Designing a helical binder for Perkinsus Protein C10

Methionine, with its flexible, oily side chain, is the signature residue of this largely helical site on Protein C10 from Perkinsus. The binder is an 89-residue miniprotein that meets it with two helices.

Target: MSSSTTSTSAQNQPPKPMPKLTLEQAREAIDLCISKVKEPENRQRFEDIVTELEKEQDPMIKMQKRMTTLLPAVQEVLGDSIKHFGFDTDSQSIMNGIMQIQSYSLTDPIVANGMTKIMRAMGGDFSAILEEDDDECEEVE

Starting binder: EEEEEEEEEEEIIELLIELIEVLREFKRDMDILYRVFLRMLAAAAGSGGASSSSFSSALSQFLSLYLYLYLRYSNRIVRILFRLRRRRR

Co-folded model of the target and the binder:
């Protein structure tokens, strides 16, 4: 059982190369993420988390609460939004997929606008996602 | 003509001030996150059963929250940079 299986098993395991998102796939992921954040259960979850975080006056304890409450909720929604593109559900795979999308936001206004809506919603500000246009267009400009 | 250039310079200055404020806020949150991370490492070491998995878990949580904060602040930074790029023309 020690015949170097461990040292070379990574090759023999079905290595799941990290998916590469195209711009169109990044836009699809953003649309799906916005849809998931708008779901009443997710919206309530983020609102509850942010309300509890805002009560905390100690910045150290507030950051710890972000780590234990906000971060898992963010990773669940983001992971669900990119899962069908082949990303694993582990934290590093989810964050890699999101970084790919963020890289497109540097040059693509549609991706940048969608990321803004998502990040504001995860911080408790659903006005950009729920309102039809005006405030979000003004901010993007 | 000279008045238009002065207004453009004032707007650029305001955008640079906004950028500095965003970066200052980001640094403050990063300093706080780093102190939280050190507290987690100290707790893992002080448990007497410290293992590489405990330290790896703390590191993974730190990196994930760092990336979340980076994403949150980067939207503000990208918007400012887009406006600055327009003004430099």
């Amino acid at each position: 059982m020690s015949s170097s299986t461990t040292s070379t098993s990574a090759q023999n395991q079905p290595p799941k190369p990290m998916p590469k998102l195209t711009l169109e796939q990044a836009r699809e992921a953003i649309d799906l993420c916005i849809s998931k954040v708008k779901e009443p259960e997710n919206r309530q979850r983020f609102e509850d988390i942010v309300t509890e975080l805002e009560k905390e006056q100690d910045p150290m304890i507030k950051m710890q609460k972000r780590m234990t409450t906000l971060l898992p909720a963010v990773q669940e929604v983001l992971g669900d939004s990119i899962k069908h593109f082949g990303f694993d559900t582990d934290s590093q795979s989810i964050m890699n997929g999101i970084m790919q999308i963020q890289s497109y936001s540097l040059t693509d206004p549609i991706v940048a606008n969608g990321m803004t809506k998502i990040m504001r919603a995860m911080g408790g500000d659903f006005s950009a996602i729920l309102e039809e246009d005006d405030d979000e267009c003004e901010e993007v400009e | 003509e000279e008045e238009e250039e002065e207004e453009e310079e004032e707007e650029i200055i305001e955008l640079l001030i906004e950028l500095i404020e965003v970066l200052r806020e980001f640094k403050r949150d990063m300093d706080i996150l780093y102190r939280v991370f050190l507290r987690m490492l100290a707790a893992a070491a002080g448990s007497g059963g410290a293992s590489s998995s405990s330290f790896s878990s703390a590191l993974s949580q730190f990196l994930s929250l760092y990336l979340y904060l980076y994403l949150r602040y980067s939207n503000r930074i990208v918007r400012i940079l887009f406006r600055l790029r327009r003004r430099r023309r």

Nothing here was measured at the bench: the structures and all changes in binding are computed. Each trial mutates the template, meaning the best binder so far, and is judged against it.

Could F62→Q, Y68→N and R83→I, all in the second helix, cost the binder some of its grip? Prediction: yes, the grip loosens greatly, and no reliable pose emerges. In the template, Y68 rests on target L70 and V74, F62 grazes target M67, and R83 has no steady partner. Trading aromatic rings for polar amides may be the trouble, but no mutation is isolated.

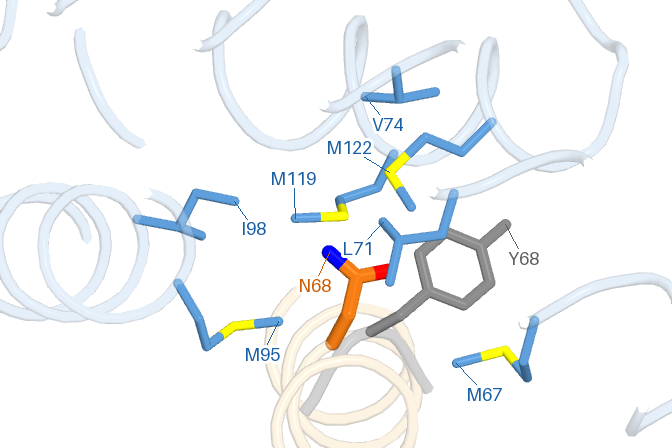
Y68→N near target L71, V74 and M95, with the old side chain gray, the new one orange and target residues blue. Here and below, any dashes link polar atoms that lie close in one sampled model; the text follows the consensus of the predictions, so the two can differ.

Do R35→H, Y68→N and F82→Y leave binding intact? Prediction: no, they impair it severely, leaving the pose uncertain. Binder R35, in the first helix, had leaned on target M60, and F82 on target L106. Y68→N recurs, so a small polar residue in an oily spot is a suspect, though it is never tried alone.

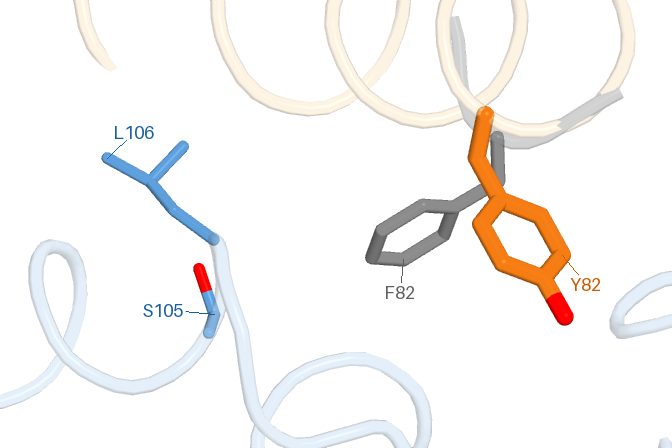
F82→Y, overlaid on the template's pose, with target S105 and L106.

What's the verdict on Q61→W, N75→Q and V78→F? Prediction: unfavourable, with much weaker binding and no dependable placement. Binder Q61 had touched target M67, N75 lay against M115 and T116, and V78 skimmed Q102, S105 and L106. All the replacements are larger, so crowding is plausible.

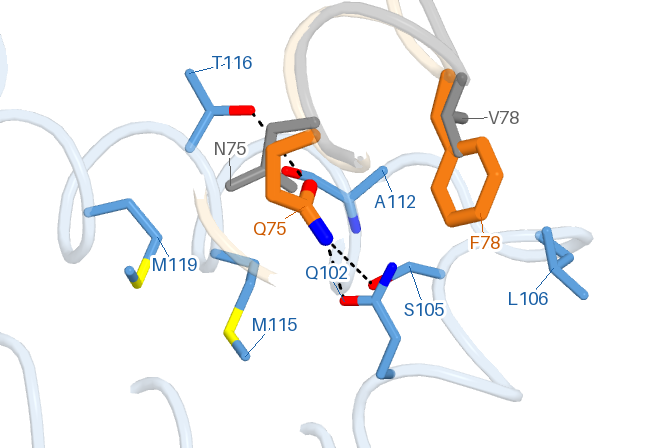
N75→Q and V78→F near target Q102, L106, M115 and T116.

Say whether Y68→F raises binding. Prediction: it does. The ring keeps target L70 and V74 and adds target L71. Only a hydroxyl is removed, which suggests this hydrophobic patch prefers a wholly nonpolar ring. F68 enters the template.

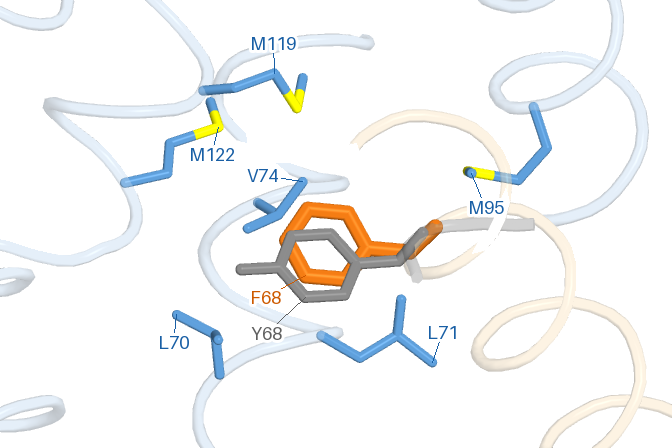
Y68→F with target L70, L71 and V74.

Suppose L33→W were introduced into the first helix. What would happen to binding? Prediction: probably little change. Leucine sits against target M63, whereas tryptophan only brushes it. Binder F62 gains target M67, while binder M40 loses it and S64 loses target L71. The extra bulk seems only to reshuffle the packing, and L33 stays.

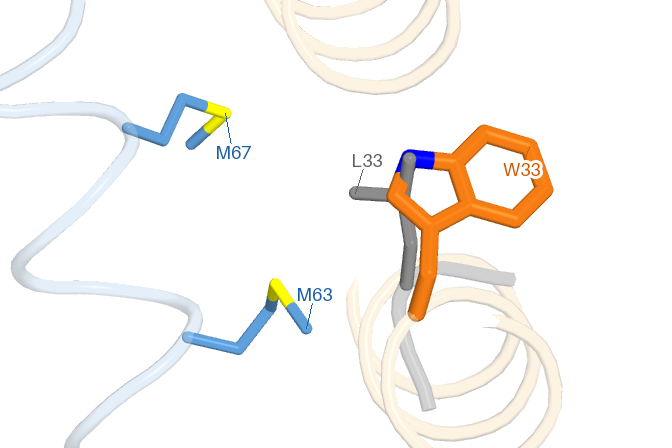
L33→W with target M63 and M67.

Could Q61→F cost the binder some of its grip? Prediction: yes, the grip loosens sharply. Both side chains touch target M67, so the contacts do not explain the drop. A large ring may fit poorly here, as the earlier variant carrying W61 also suggests.

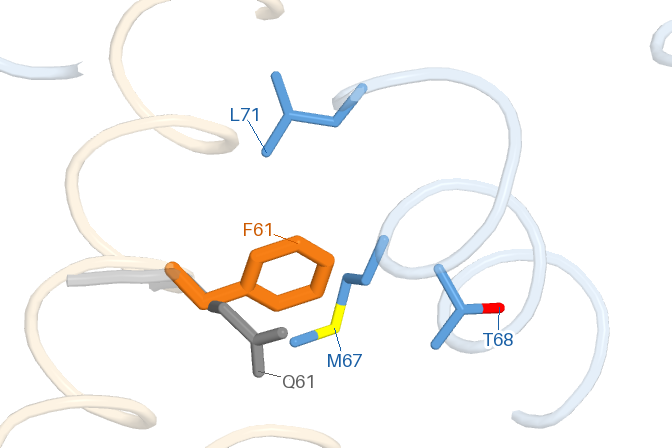
Q61→F with target M67, T68 and L71.

Does N75→F leave binding intact? Prediction: no, it impairs it. Asparagine lies on target M115 and T116, hydrogen-bonding to T116 and the backbone of A112. Phenylalanine gives up those bonds, keeps M115 and reaches Q102, S105 and M119. The ring may be too large to settle beside T116.

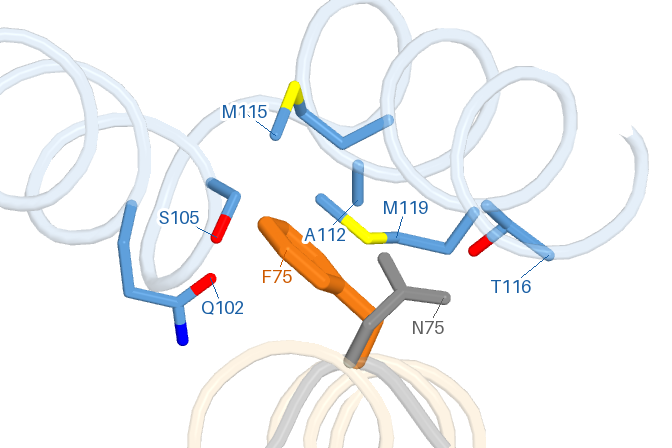
N75→F among target Q102, S105, M115, T116 and M119.

What's the verdict on S74→Q? Prediction: neutral, with binding about the same. Either side chain hydrogen-bonds to target Q102, though with glutamine binder N75 loses its bond to the A112 backbone. The longer residue offers no evident advantage, so S74 remains.

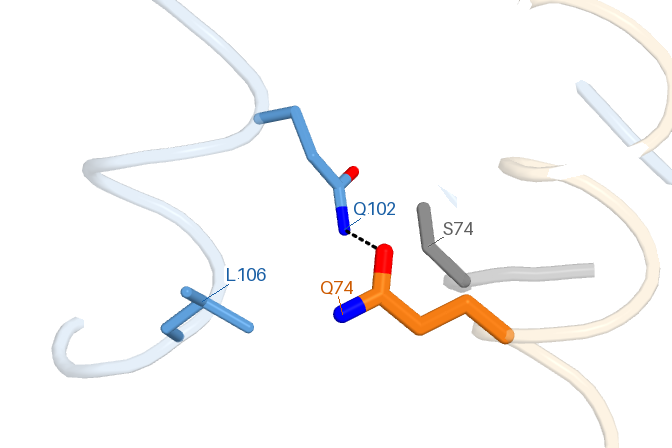
S74→Q with target Q102 and L106.

Say whether N75→V raises binding. Prediction: it does. Valine gives up asparagine's hydrogen bonds but holds target M115 and T116 and adds M119, while binder V78 slips off target L106. Given the phenylalanine result, this spot appears to favor a side chain that is compact as well as nonpolar. The template now carries F68 and V75.

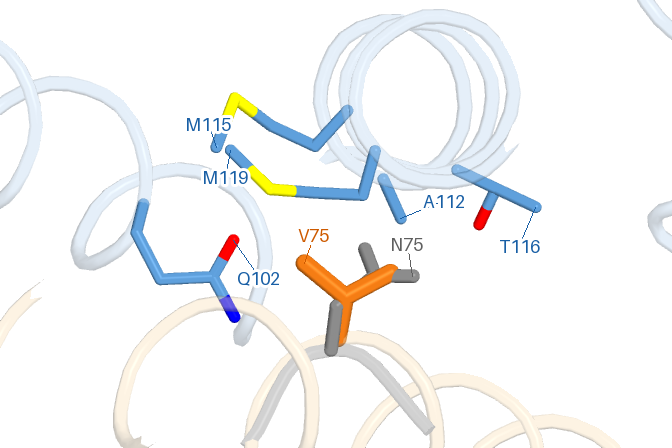
N75→V with target M115, T116 and M119.

Suppose Q61→A were introduced. What would happen to binding? Prediction: hardly any change. Alanine still touches target M67, so glutamine's amide seems dispensable. Position 61 apparently tolerates shrinking better than it tolerates a ring. The template keeps Q61.

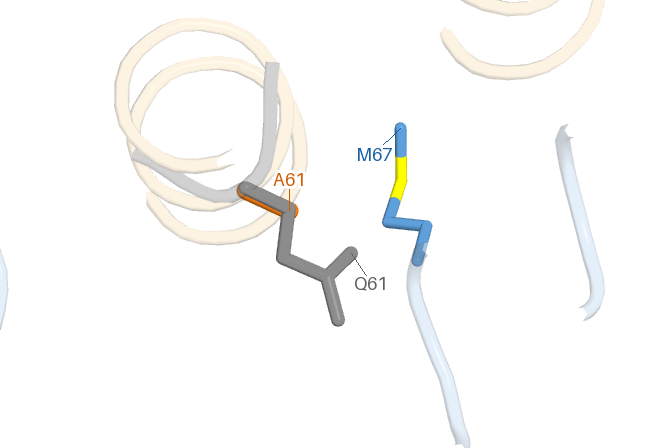
Q61→A with target M67.

Could R39→K, S64→A and R83→S cost the binder some of its grip? Prediction: no, the grip stays about as before. Lysine lies on target M60 as arginine did, and position 83 still has no steady partner. Alanine keeps target L71 but drops serine's hydrogen bonds to target Q75 and S91, suggesting that these are not essential. None of the mutations is kept.

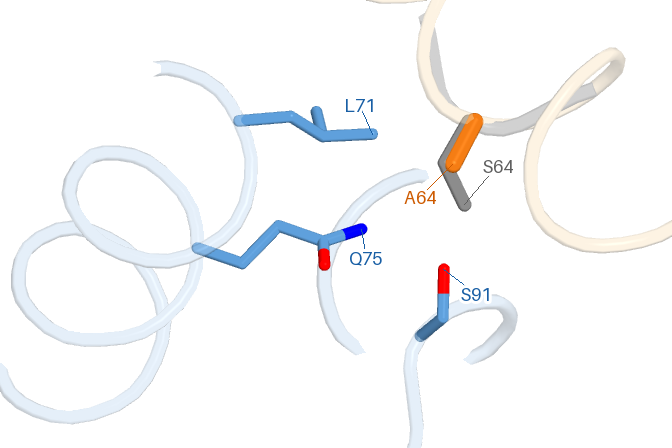
S64→A with target L71, Q75 and S91.

Does L33→R leave binding intact? Prediction: no, it impairs it badly, and the binder finds no convincing pose. Leucine had covered target M63. Since bulky tryptophan was tolerated, the likelier problem is a positive charge placed against methionine and near target R66.

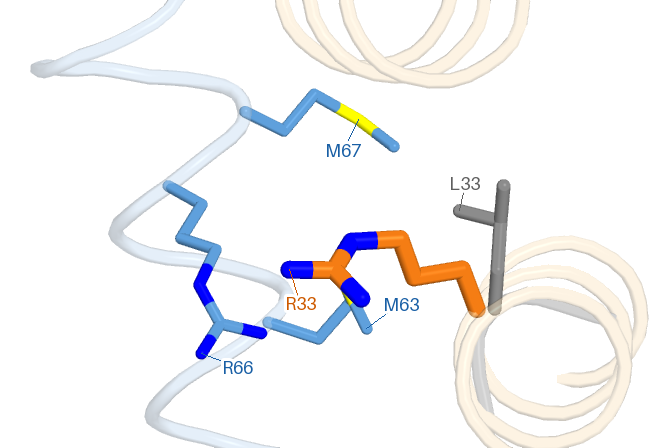
L33→R, overlaid on the template's pose, with target M63, R66 and M67.

What's the verdict on S64→V? Prediction: unfavourable, with far weaker binding. Valine touches target L71 and Q75 but cannot make serine's hydrogen bonds. The alanine variant lacked those too, so the cause may instead be valine's branching next to the backbone, which can crowd a close helical contact.

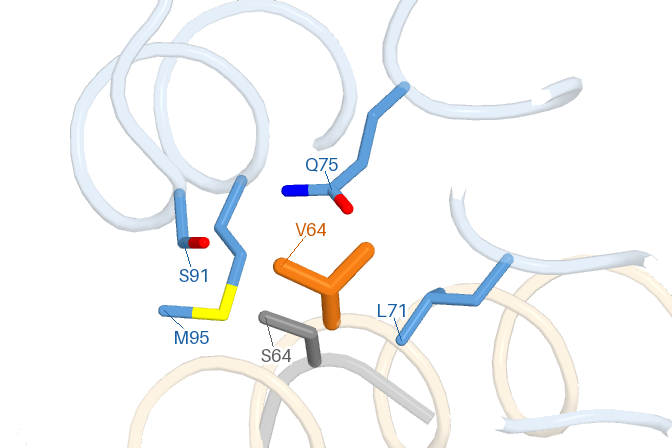
S64→V with target L71, Q75 and S91.

Say whether R72→K raises binding. Prediction: it doesn't; binding is flat. Both residues lie on target M119 and hold a positive charge near target R66, so any repulsion presumably persists. Binder L71 gains target M115 and M119, while binder R79 leaves T116. R72 is retained.

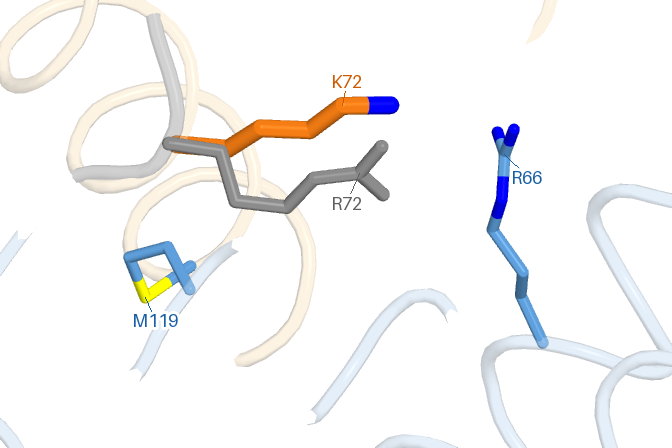
R72→K with target R66 and M119.

Suppose F82→L were introduced. What would happen to binding? Prediction: probably very little. Phenylalanine now rests on target T107, P109 and A112, while leucine merely grazes S105, L106 and A112. Binder V78 regains target L106, perhaps compensating. The template is unchanged.

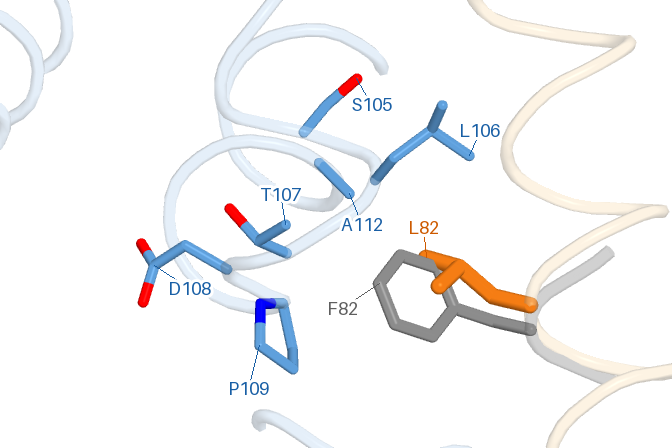
F82→L with target S105, L106, T107, P109 and A112.

Could S64→K, L65→M and L67→W cost the binder some of its grip? Prediction: no, the grip tightens. Binder L67 had touched only target M95, whereas tryptophan spreads over target L71, Q75, L78, M95, I98 and M99. Binder M65 keeps target M63 and M67 and adds R66 and L71. Lysine, long but unbranched, gives up serine's hydrogen bonds and lies along target L71, S91 and M95.

Elsewhere, binder L33 gains target M67 and binder L71 gains M115 and M119, while binder Q61 and L69 lose their hold on M67 and M63 respectively. Fuller hydrophobic packing is a likely explanation, but no single mutation can claim the credit. All three join the template.

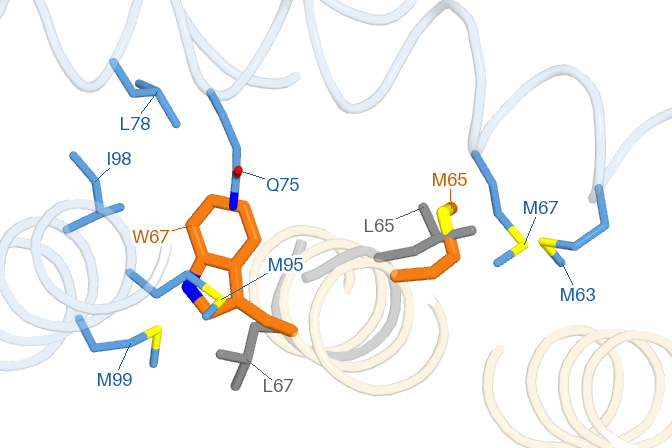
L67→W and L65→M with target M63, M67, L78, M95, I98 and M99.

Do V36→L, R39→Q and S74→T leave binding intact? Prediction: yes, essentially untouched. Leucine covers target M60, M63 and Q64 as valine did, and glutamine keeps M60. Threonine loses serine's hydrogen bonds to target Q102 and hardly reaches it. Binder Q61 takes over from L33 on target M67. These positions seem to have some latitude, and the template stands.

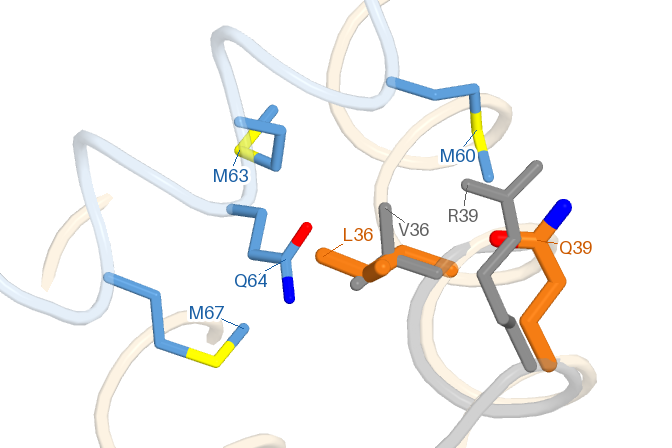
V36→L and R39→Q with target M60, M63, Q64 and M67.

What's the verdict on F82→H? Prediction: neutral, with no real change in binding. Histidine keeps target P109 and exchanges packing on L106, T107 and A112 for a hydrogen bond to the S105 backbone, with small shifts in packing elsewhere. As with leucine, this end of the interface looks forgiving. F82 stays.

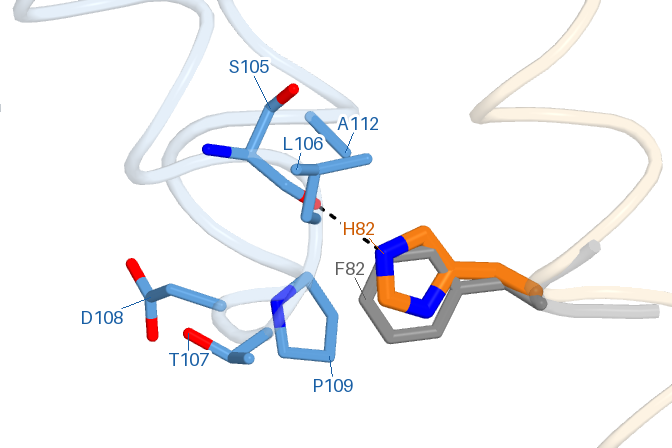
F82→H with target S105, L106, T107, P109 and A112.

The best design overall carries S64→K, L65→M, L67→W, Y68→F and N75→V. It is predicted to bind far better than the starting binder, with a confidently modelled interface.

Final binder: EEEEEEEEEEEIIELLIELIEVLREFKRDMDILYRVFLRMLAAAAGSGGASSSSFSSALSQFLKMYWFLYLRYSVRIVRILFRLRRRRR

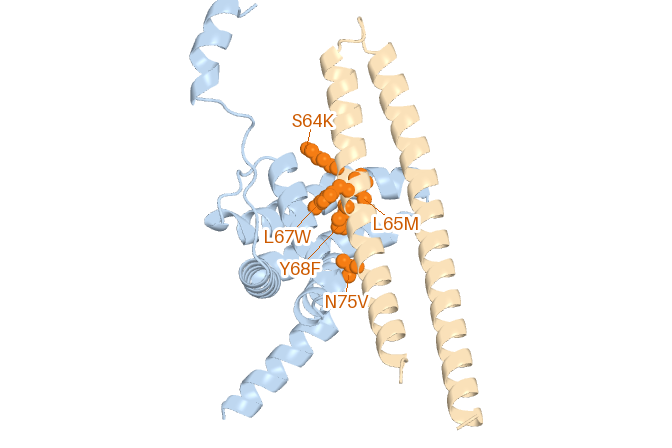
The whole final complex, with the target pale blue, the binder pale orange and side chains that differ from the start as orange spheres.

What does this target want? The predictions favor well-fitted nonpolar side chains over its methionines and leucines. On the binder's second helix, that means a nonpolar ring at 68 against target L70, L71 and V74, and compact valine at 75 against M115, T116 and M119. They also favor K64, M65 and W67 as a set, with the tryptophan spanning the patch around target M95, I98 and M99. On the first helix, I32, L33 and V36 cover the region around target M60 and M63, and position 33 is best kept hydrophobic.

Binder positions 39, 74 and 82 accept several substitutions, and the hydrogen bonds from 64, 74 and 75 appear expendable. The predictions argue against arginine at 33, a large ring at 61 or 75, and valine at 64. Asparagine at 68 is also suspect, though it was only tested alongside other mutations.